# A Two-Helix Minibinder on a UspA Domain

The target is a UspA domain-containing protein from Autobranchia.

Target sequence: MAETPKRRVVLAMDGSEYADYAFNWYVENFKMDGDYLTVVHSFEAKSISHAALGSDVKALGNVLEEEAKENKVILDLLRTKLASAGVAGEVKPLVGKPGETVVHEAHEQNADVILCGSRGHGKLRRTFMGSVSDYIVHHSHVPVVVCRHKNHHHGHGHHH

Starting binder sequence: MFKKLIELLNILFKIFKKYFKEIMAMPNKKDAIEDAKKLVAVLQALINYAHDVFKDDIKKFSDDQKKEYFDLSDKYMKEARQMLEDFIKAN

Predicted starting complex, target first:
């Protein structure tokens, strides 16, 4: 018997706390029997070395080495996280603009849904969705779940 | 600038080969193939980025210097893609 997944889920993962929240939310709240989860991690060279490169051409070699080391650490961590949660799936490293790679991967595998966090690794103080989640929402041809971090007020007692 | 950009290509390819070998040694070969594909794509992206950032400097190179620079970058990318193809065929 072919073991075809009942549902294909793509998760955008940049290693941030927001992406970790989305993964945990999937496991706890969204996962269904028969799911296959593809965790997409993307690299975009243009965003990494712009400021430093003008003064030192060798800096780009450092970028490649740092990316290679970081990929190994991040990908091993993500693969361990996936295995520990008992989730059928894979970690898929890709190169390109994160939103574009996620949408393209979802199309290529005929994904049923895309999950992403509300913000990404390069977060700034913003009140709206990050550029990656915004791109995915606007360009996806399948449903998108944007996992927003719950607003937990610290329960500091009223001090009088 | 020409010597520095040639040195950059040499450094990029040397680092690429180092980490490609580490990927080939991974126990899970399906994961290794995906990681190798990404490393080849990262190398291409960084070489393309260098061409873009230094395009005005490259325009000032002699015709012989331009040929040497682009021939070397093309050679390294051809070698990288061949290493990937060979690794996939072996696994």

No one has measured how tightly any of these designs bind; the structures and the outcomes alike are computed predictions.

## Helix 1 near V57, helix 2 near F43

The first step makes the mutation L5P in helix 1 of the starting design. The variant is expected to be a weaker binder, so the starting design stays the running best. L5 has no lasting contact with the target, which means the loss is not one of a direct contact. The model also gives no dependable placement for P5. A likely reason is that proline lacks the backbone N–H that a helix normally uses for hydrogen bonding, so it may disturb the helix that carries neighbors such as K4 and L8.

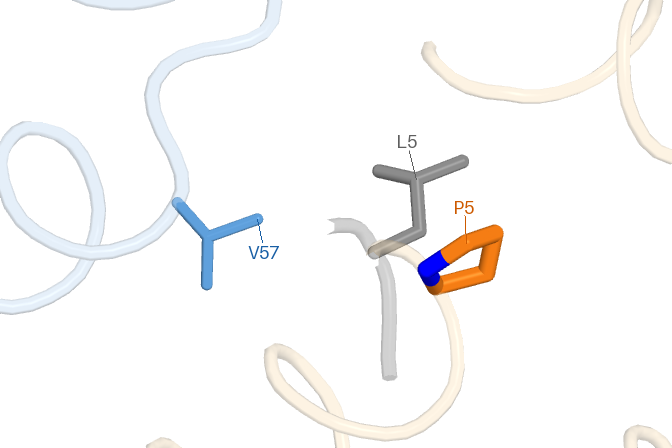
Close-up of L5P, with the old side chain in gray, the new one in orange and the target's V57 in blue. Here and below, any dashes link polar atoms that lie close in one sampled model; some don't hold up in repeat predictions, and the text doesn't count them.

The next step is V42F, in the middle of helix 2. This variant is expected to be a stronger binder, and it becomes the running best. V42 is a small side chain resting on the target's F43. F42 reaches further, packing on E44 and A45 in the loop, V63, L64 and E67 on the target's helix, and V95 on a strand. The gain probably comes from size: a broad aromatic ring can cover more of this largely nonpolar ground than valine can.

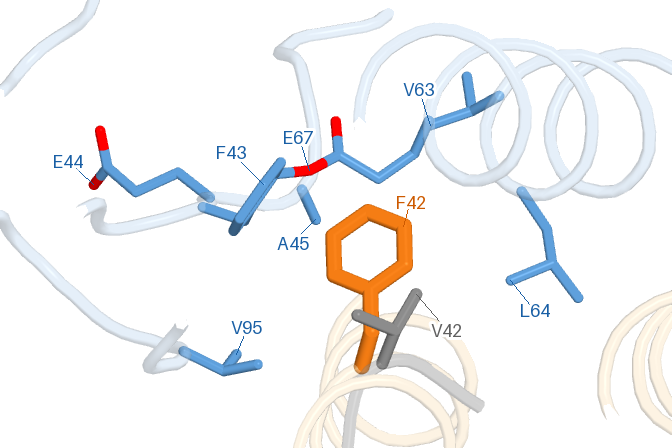
Close-up of V42F, with the target's F43, E44, A45, V63, L64, E67 and V95 drawn.

## The middle of helix 2

K38P/L43S/Y49I changes three positions along helix 2. Together they are expected to make a weaker binder, and the running best is unchanged. K38 packs on F43, E67, P93 and V95 and forms a salt bridge with E67; P38 keeps only the contact with P93. L43 sits at the fringe of L64, and S43 has no lasting contact. Y49 hydrogen-bonds to the backbone of I48 and packs on L60, whereas I49 only grazes A45. Helix 1 loses ground too, at K4, I11 and L12. Proline in mid-helix is a plausible part of the trouble, but the three mutations cannot be separated here.

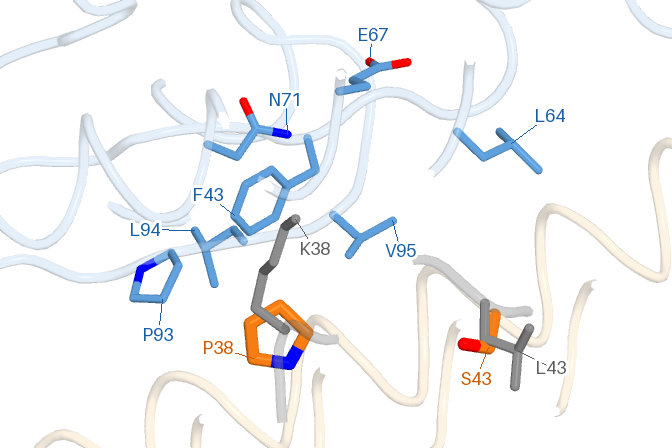
Close-up of K38P and L43S, with the target's F43, L64, E67, N71, P93, L94 and V95 drawn.

K38R then changes that lysine alone, keeping its positive charge. It too is expected to be a weaker binder, and it is not carried forward. R38 packs on F43, N71 and P93, but the salt bridge with E67 is gone, as is the packing on V95. Nearby, F42 lets go of E44 and V63, while Y49 picks up I48. The larger arginine head group seems to fit less well here, so keeping the charge does not keep the charge pairing.

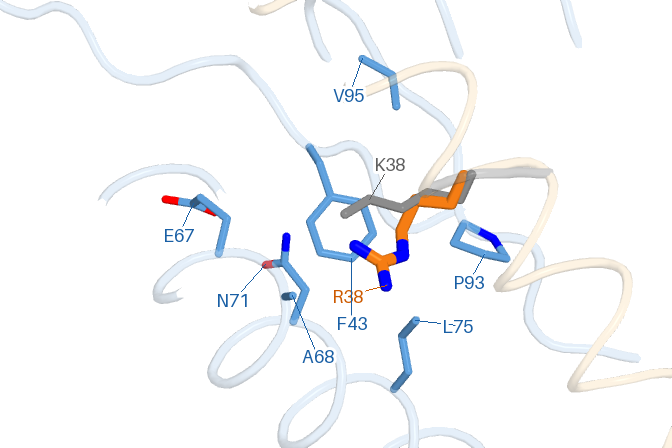
Close-up of K38R, with the target's F43, E67, A68, N71, L75, P93 and V95 drawn.

L43M swaps one nonpolar side chain for another, more flexible one. The result is expected to be a weaker binder, and the running best stands. L43 has only a marginal contact with L64, and M43 has none that lasts. The clearer changes are at its neighbors: K38 loses its salt bridge with E67, and F42 loses E44. The contacts show where the interface loosens, but not why methionine would cause it.

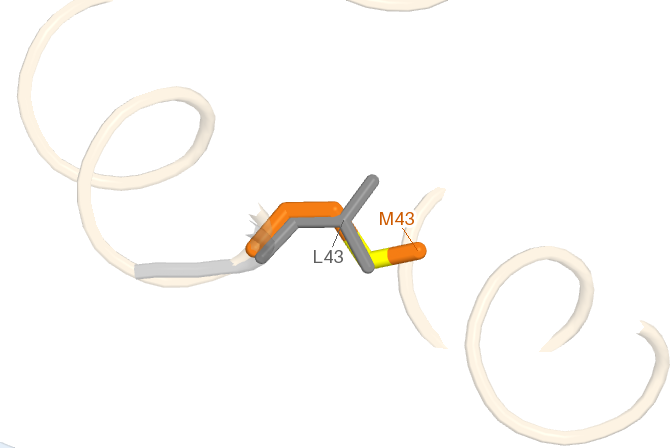
Close-up of L43M, the old binder laid onto the new pose, with no target residue close enough to be drawn.

## Helix 2 from R79 to the loop, helix 1 beside V57

E34D/D35L/F42M alters three neighboring positions on helix 2. The combination is expected to be a much weaker binder, and it is dropped. In the running best, E34 lies lightly against K92 and P93, D35 forms a salt bridge with R79, and F42 packs broadly on the loop, the target's helix and V95. The variant has no dependable placement, so its new contacts cannot be read. L35 cannot pair with R79 through charge, and M42 has no ring; either could matter, and nothing here divides the blame.

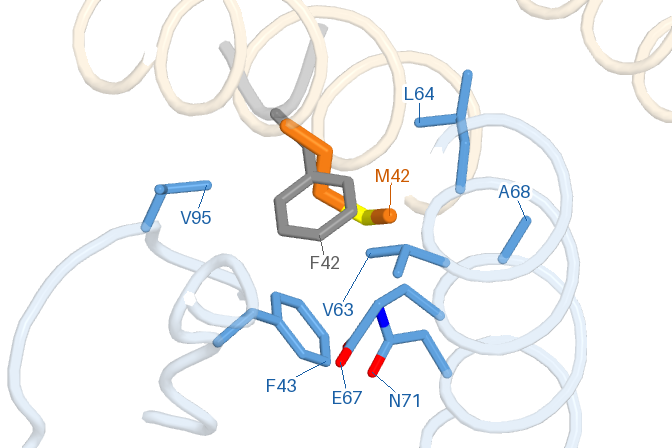
Close-up of F42M, with the target's F43, V63, L64, E67, A68, N71 and V95 drawn.

E7L puts a nonpolar side chain on helix 1 in place of a charged one. It is expected to bind about as well as the running best, which is kept. E7 has no lasting contact, while L7 packs on V57. On paper that is a gain, yet the prediction barely moves, and the contacts do not say what offsets it.

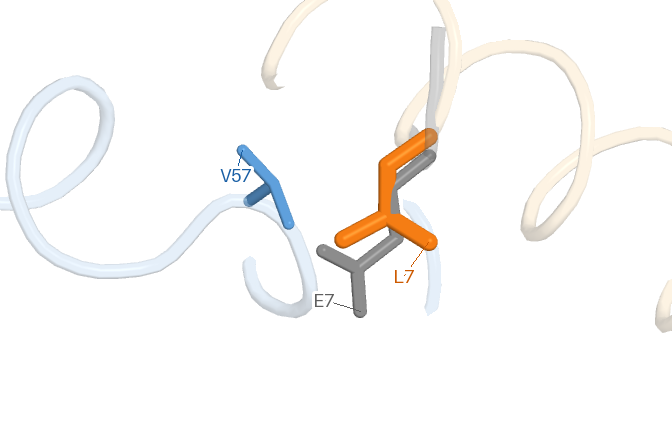
Close-up of E7L, with the target's V57 drawn.

F42I returns to the middle of helix 2 and changes F42 alone. It is expected to be a much weaker binder, so F42 stays. The phenylalanine's contacts with E44, A45, V63, L64, E67 and V95 have no readable replacement, because the variant's placement is not dependable. Since this is a single mutation, the loss belongs to position 42 itself. Isoleucine is just as nonpolar, so the likely difference is the size and flatness of the aromatic ring.

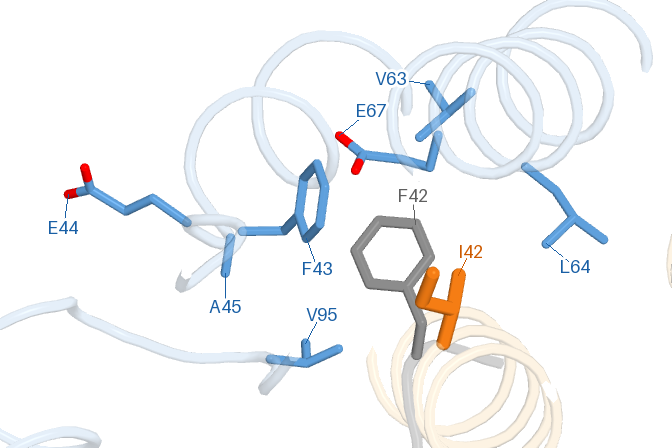
Close-up of F42I, with the target's F43, E44, A45, V63, L64, E67 and V95 drawn.

L46F places another ring one helical turn further along. This variant is expected to be a weaker binder, and it is not kept. F46 itself does well: L46 packs on A45 and L64, and F46 adds V63 and E67. Its neighbors pay for it, however. F42 loses E44 and V63, and K38 loses its salt bridge with E67. Bulk is the likely issue, with the new ring crowding ground that F42 already covers.

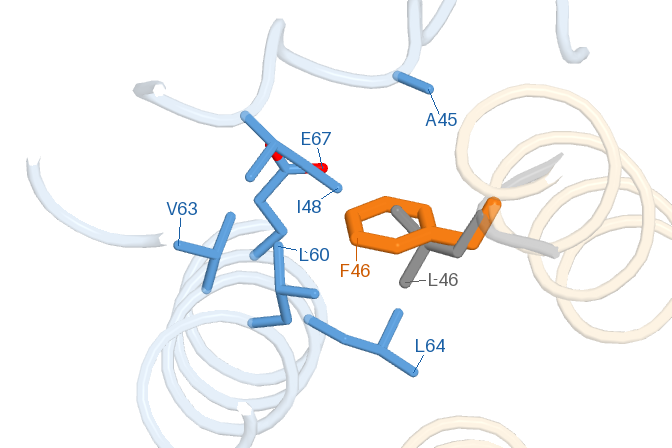
Close-up of L46F, with the target's A45, I48, L60, V63, L64 and E67 drawn.

## Both helices along the target's helix and loop

K4V/K18H/A50I touches both binder helices. It is expected to be a much weaker binder, and the running best is unchanged. K4 packs on V57, K18 forms a salt bridge with E65, and A50 sits at the edge of L60. None of the replacements has a dependable placement. Histidine is mostly uncharged at neutral pH, so a weakened pairing with E65 is one plausible cost, but the mutations came together and none can be singled out.

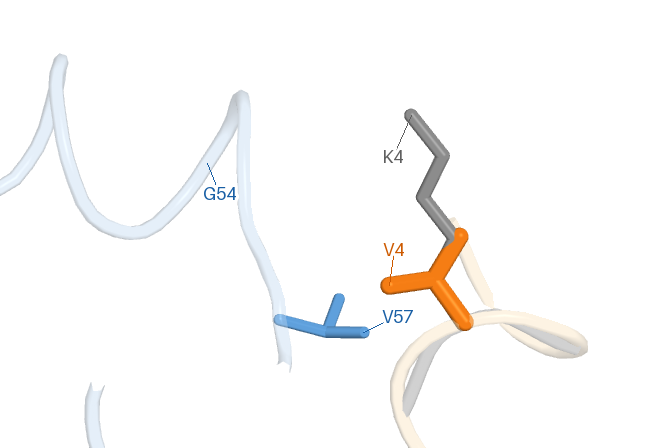
Close-up of K4V, the variant laid onto the earlier design's pose, with the target's G54 and V57 drawn.

Y49Q changes the helix 2 residue that faces the target's loop. The variant is expected to be a much stronger binder, and it becomes the running best. Y49 hydrogen-bonds to the backbone of I48 and packs on L60. Q49 hydrogen-bonds to the backbone of both A45 and I48, and packs on A45, K46 and I48. Helix 1 shifts as well: M1 and K4 gain L53, and K4 hydrogen-bonds to the backbone of G54, while L8, I11 and L12 each give up a contact. A slimmer, flexible polar chain probably suits this loop better than a bulky ring.

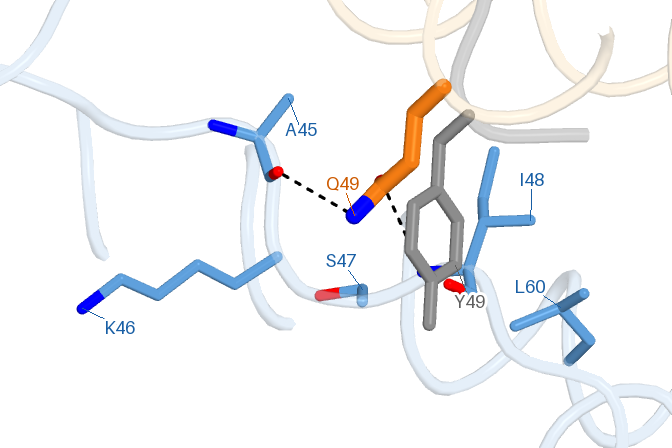
Close-up of Y49Q, with the target's A45, K46, S47, I48 and L60 drawn.

## Helix 2 over the target's strands

E34L/K38F/N48D makes three mutations on helix 2, two of them facing the strands. Together they are expected to give a stronger binder, which becomes the running best. E34 sits near E90, a residue of like charge; L34 packs on E90 and K92 without that repulsion. K38 packs on F43 and P93, and F38 adds L94 and V95. Position 48 has no lasting contact before or after, and F54 loses S49. Replacing charge with nonpolar surface plausibly helps here, though the shares of E34L and K38F cannot be told apart.

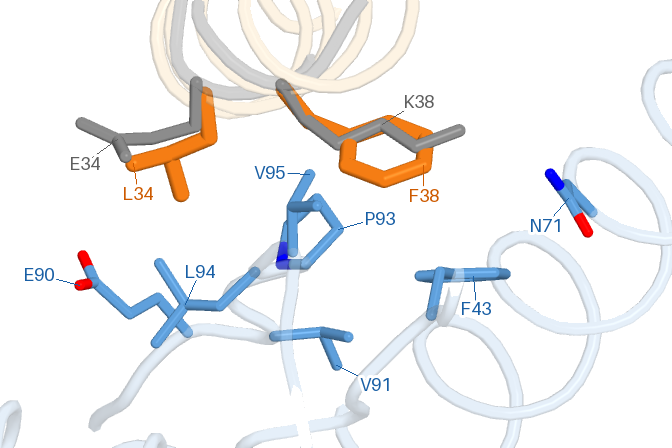
Close-up of K38F and E34L, with the target's F43, N71, E90, V91, P93, L94 and V95 drawn.

F38I/L46V/D57Y trims two nonpolar side chains and adds a ring near the target's H50. It is expected to be a much weaker binder and goes no further. I38 touches the same residues as F38: F43, P93, L94 and V95. L46 packs on A45, I48 and L64, but V46 only brushes I48. D57 and Y57 both lie loosely by H50. On helix 1, K4 loses L53, L8 loses I48 and I11 loses G61. The shorter V46 reaches less of the target, which may contribute, but the three changes remain entangled.

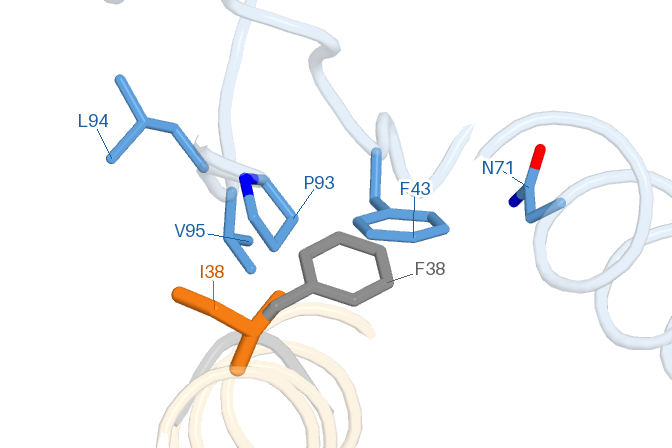
Close-up of F38I, with the target's F43, N71, P93, L94 and V95 drawn.

## The ends of the contact surface and its center

L5F/D35N/F54M spreads its changes over both helices. The variant is expected to bind about as well as the running best, which is retained. F5, like L5, only skirts L53. D35 has a salt bridge with R79, and N35 keeps a hydrogen bond to it. F54 packs on I48, H50 and L53, while M54 holds only L53. Elsewhere, K4 gains hydrogen bonds to the backbone of L53 and S55, and Q49 gains one to the backbone of K46; M1 loses L53 and F38 loses L94. These gains and losses may roughly cancel.

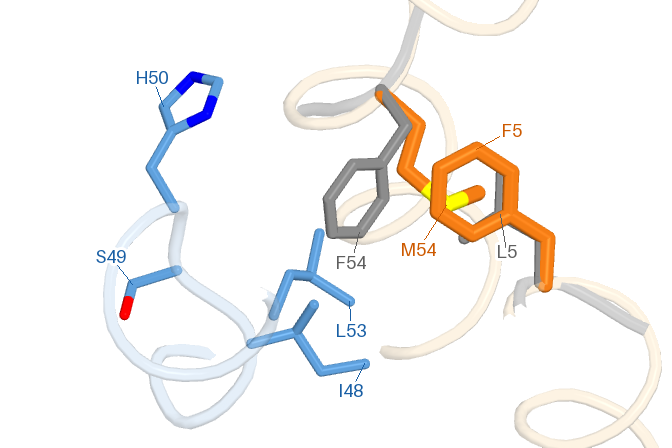
Close-up of F54M and L5F, with the target's I48, S49, H50 and L53 drawn.

L46Q puts a polar side chain where L46 packs. Predicted binding is about the same, and the running best stays in place. L46 packs on A45, I48 and L64; Q46 stays near them and E67, but only loosely. L12 on helix 1 gains I48. Glutamine is close to leucine in size, so it may fit without crowding, even though its own packing is poorer.

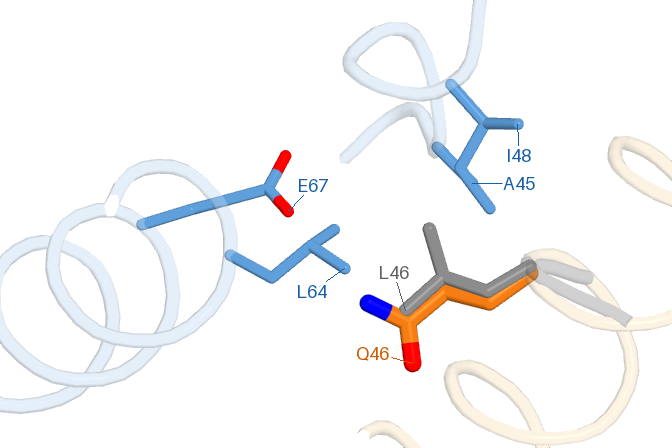
Close-up of L46Q, with the target's A45, I48, L64 and E67 drawn.

I15Q/K18Y/F54W changes two helix 1 positions and one near the far end of the helix 2 contact surface. It is expected to be a weaker binder, and it is set aside. I15 packs on L64 and E65; Q15 instead hydrogen-bonds to the backbone of G61. K18 has a salt bridge with E65, and Y18 has no lasting contact. W54 leaves I48, H50 and L53 for V57 and L60. M1 and K4 lose L53, and L8 trades I48 for V57. Losing the charge pairing with E65 is a plausible cost, but its share is unknown.

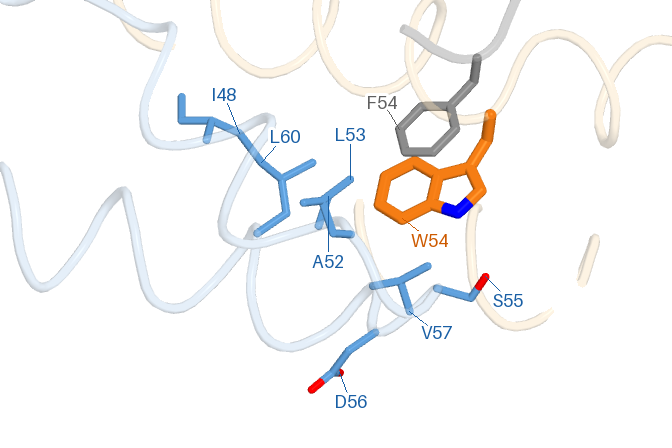
Close-up of F54W, with the target's I48, A52, L53, S55, D56, V57 and L60 drawn.

F38I now appears alone. It is expected to be a weaker binder, and F38 is kept. I38 packs on the same F43, P93, L94 and V95, while L34 exchanges E90 for P93. The list of contacts therefore does little to explain the drop. One possible reading is that isoleucine, lacking a flat ring, covers the same residues less fully.

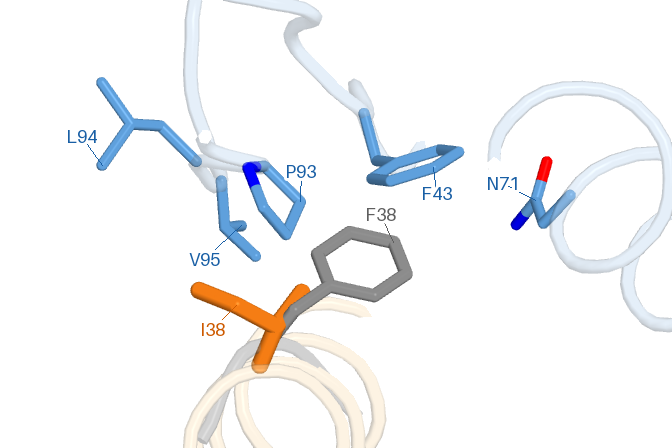
Close-up of F38I, with the target's F43, N71, P93, L94 and V95 drawn.

Q49K replaces the neutral polar side chain at the loop with a charged one. It is expected to bind about as well as the running best, which remains in place. Q49 hydrogen-bonds to the backbone of A45 and I48 and packs on K46 and I48. K49 has only loose contact with A45 and I48, and L46 loses L64. The steady prediction suggests that those hydrogen bonds are not essential, and that a long, flexible polar chain may be enough.

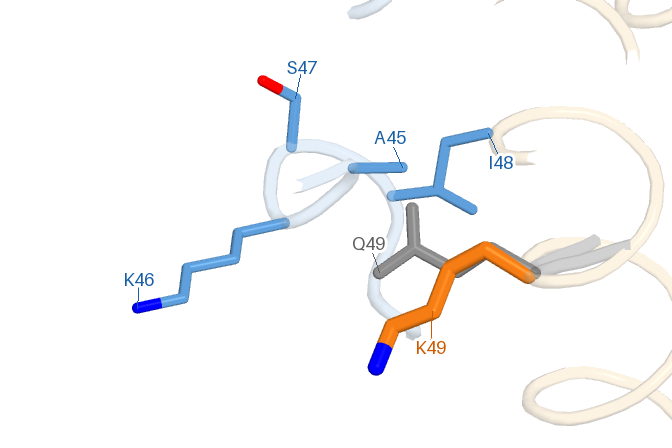
Close-up of Q49K, with the target's A45, K46, S47 and I48 drawn.

## The overall best

The overall best is the design carrying V42F, Y49Q and E34L/K38F/N48D. It is expected to be a much stronger binder than the starting design.

Final binder sequence: MFKKLIELLNILFKIFKKYFKEIMAMPNKKDAILDAKFLVAFLQALIDQAHDVFKDDIKKFSDDQKKEYFDLSDKYMKEARQMLEDFIKAN

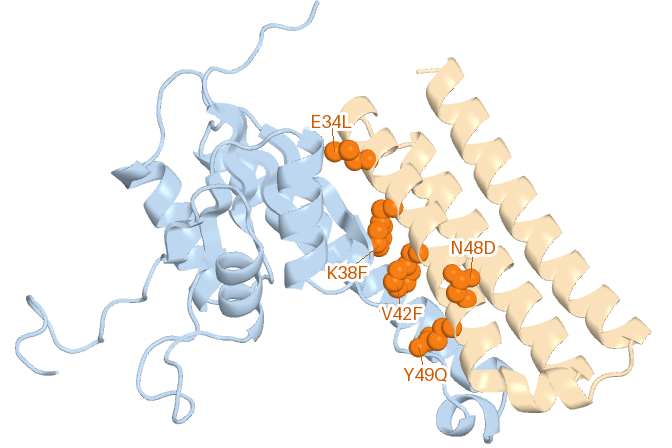
The whole final complex, with the target in pale blue, the binder in pale orange and the side chains that differ from the start as orange spheres.

## What this target wants from a binder

The predictions favor a helix 2 that lays nonpolar, aromatic side chains across the target's strands and the start of its loop. Position 42 is the clearest case. Phenylalanine there is favored over valine and isoleucine in single mutations, and methionine fares badly in a combination. Position 38, over F43, P93, L94 and V95, also favors phenylalanine over isoleucine. The switch from lysine to phenylalanine came with other mutations, so its own value is less certain, as is that of L34 beside E90.

Facing the loop at A45 to I48, position 49 favors a flexible polar side chain: glutamine is predicted to beat tyrosine clearly, and lysine to match glutamine. Next to it, position 46 accepts leucine or glutamine, but phenylalanine is disfavored, probably because of its bulk. Position 43 barely touches the target, yet leucine is still favored over methionine.

Charge matters at the rim. K18 pairs with E65, and both combinations that remove this lysine are predicted to be weaker. D35 pairs with R79; asparagine appears in a combination that holds steady, leucine in one that fails badly. Neither position was tested alone.

On helix 1, nonpolar residues such as L8, L12 and I15 line the target's helix from I48 to E65. Position 7 tolerates either glutamate or leucine. Proline is best avoided within the helices: it is predicted to hurt alone at position 5, and it appears in a weaker combination at position 38. More contacts at one residue are no guarantee of a better design, as L46F shows, if its neighbors lose theirs.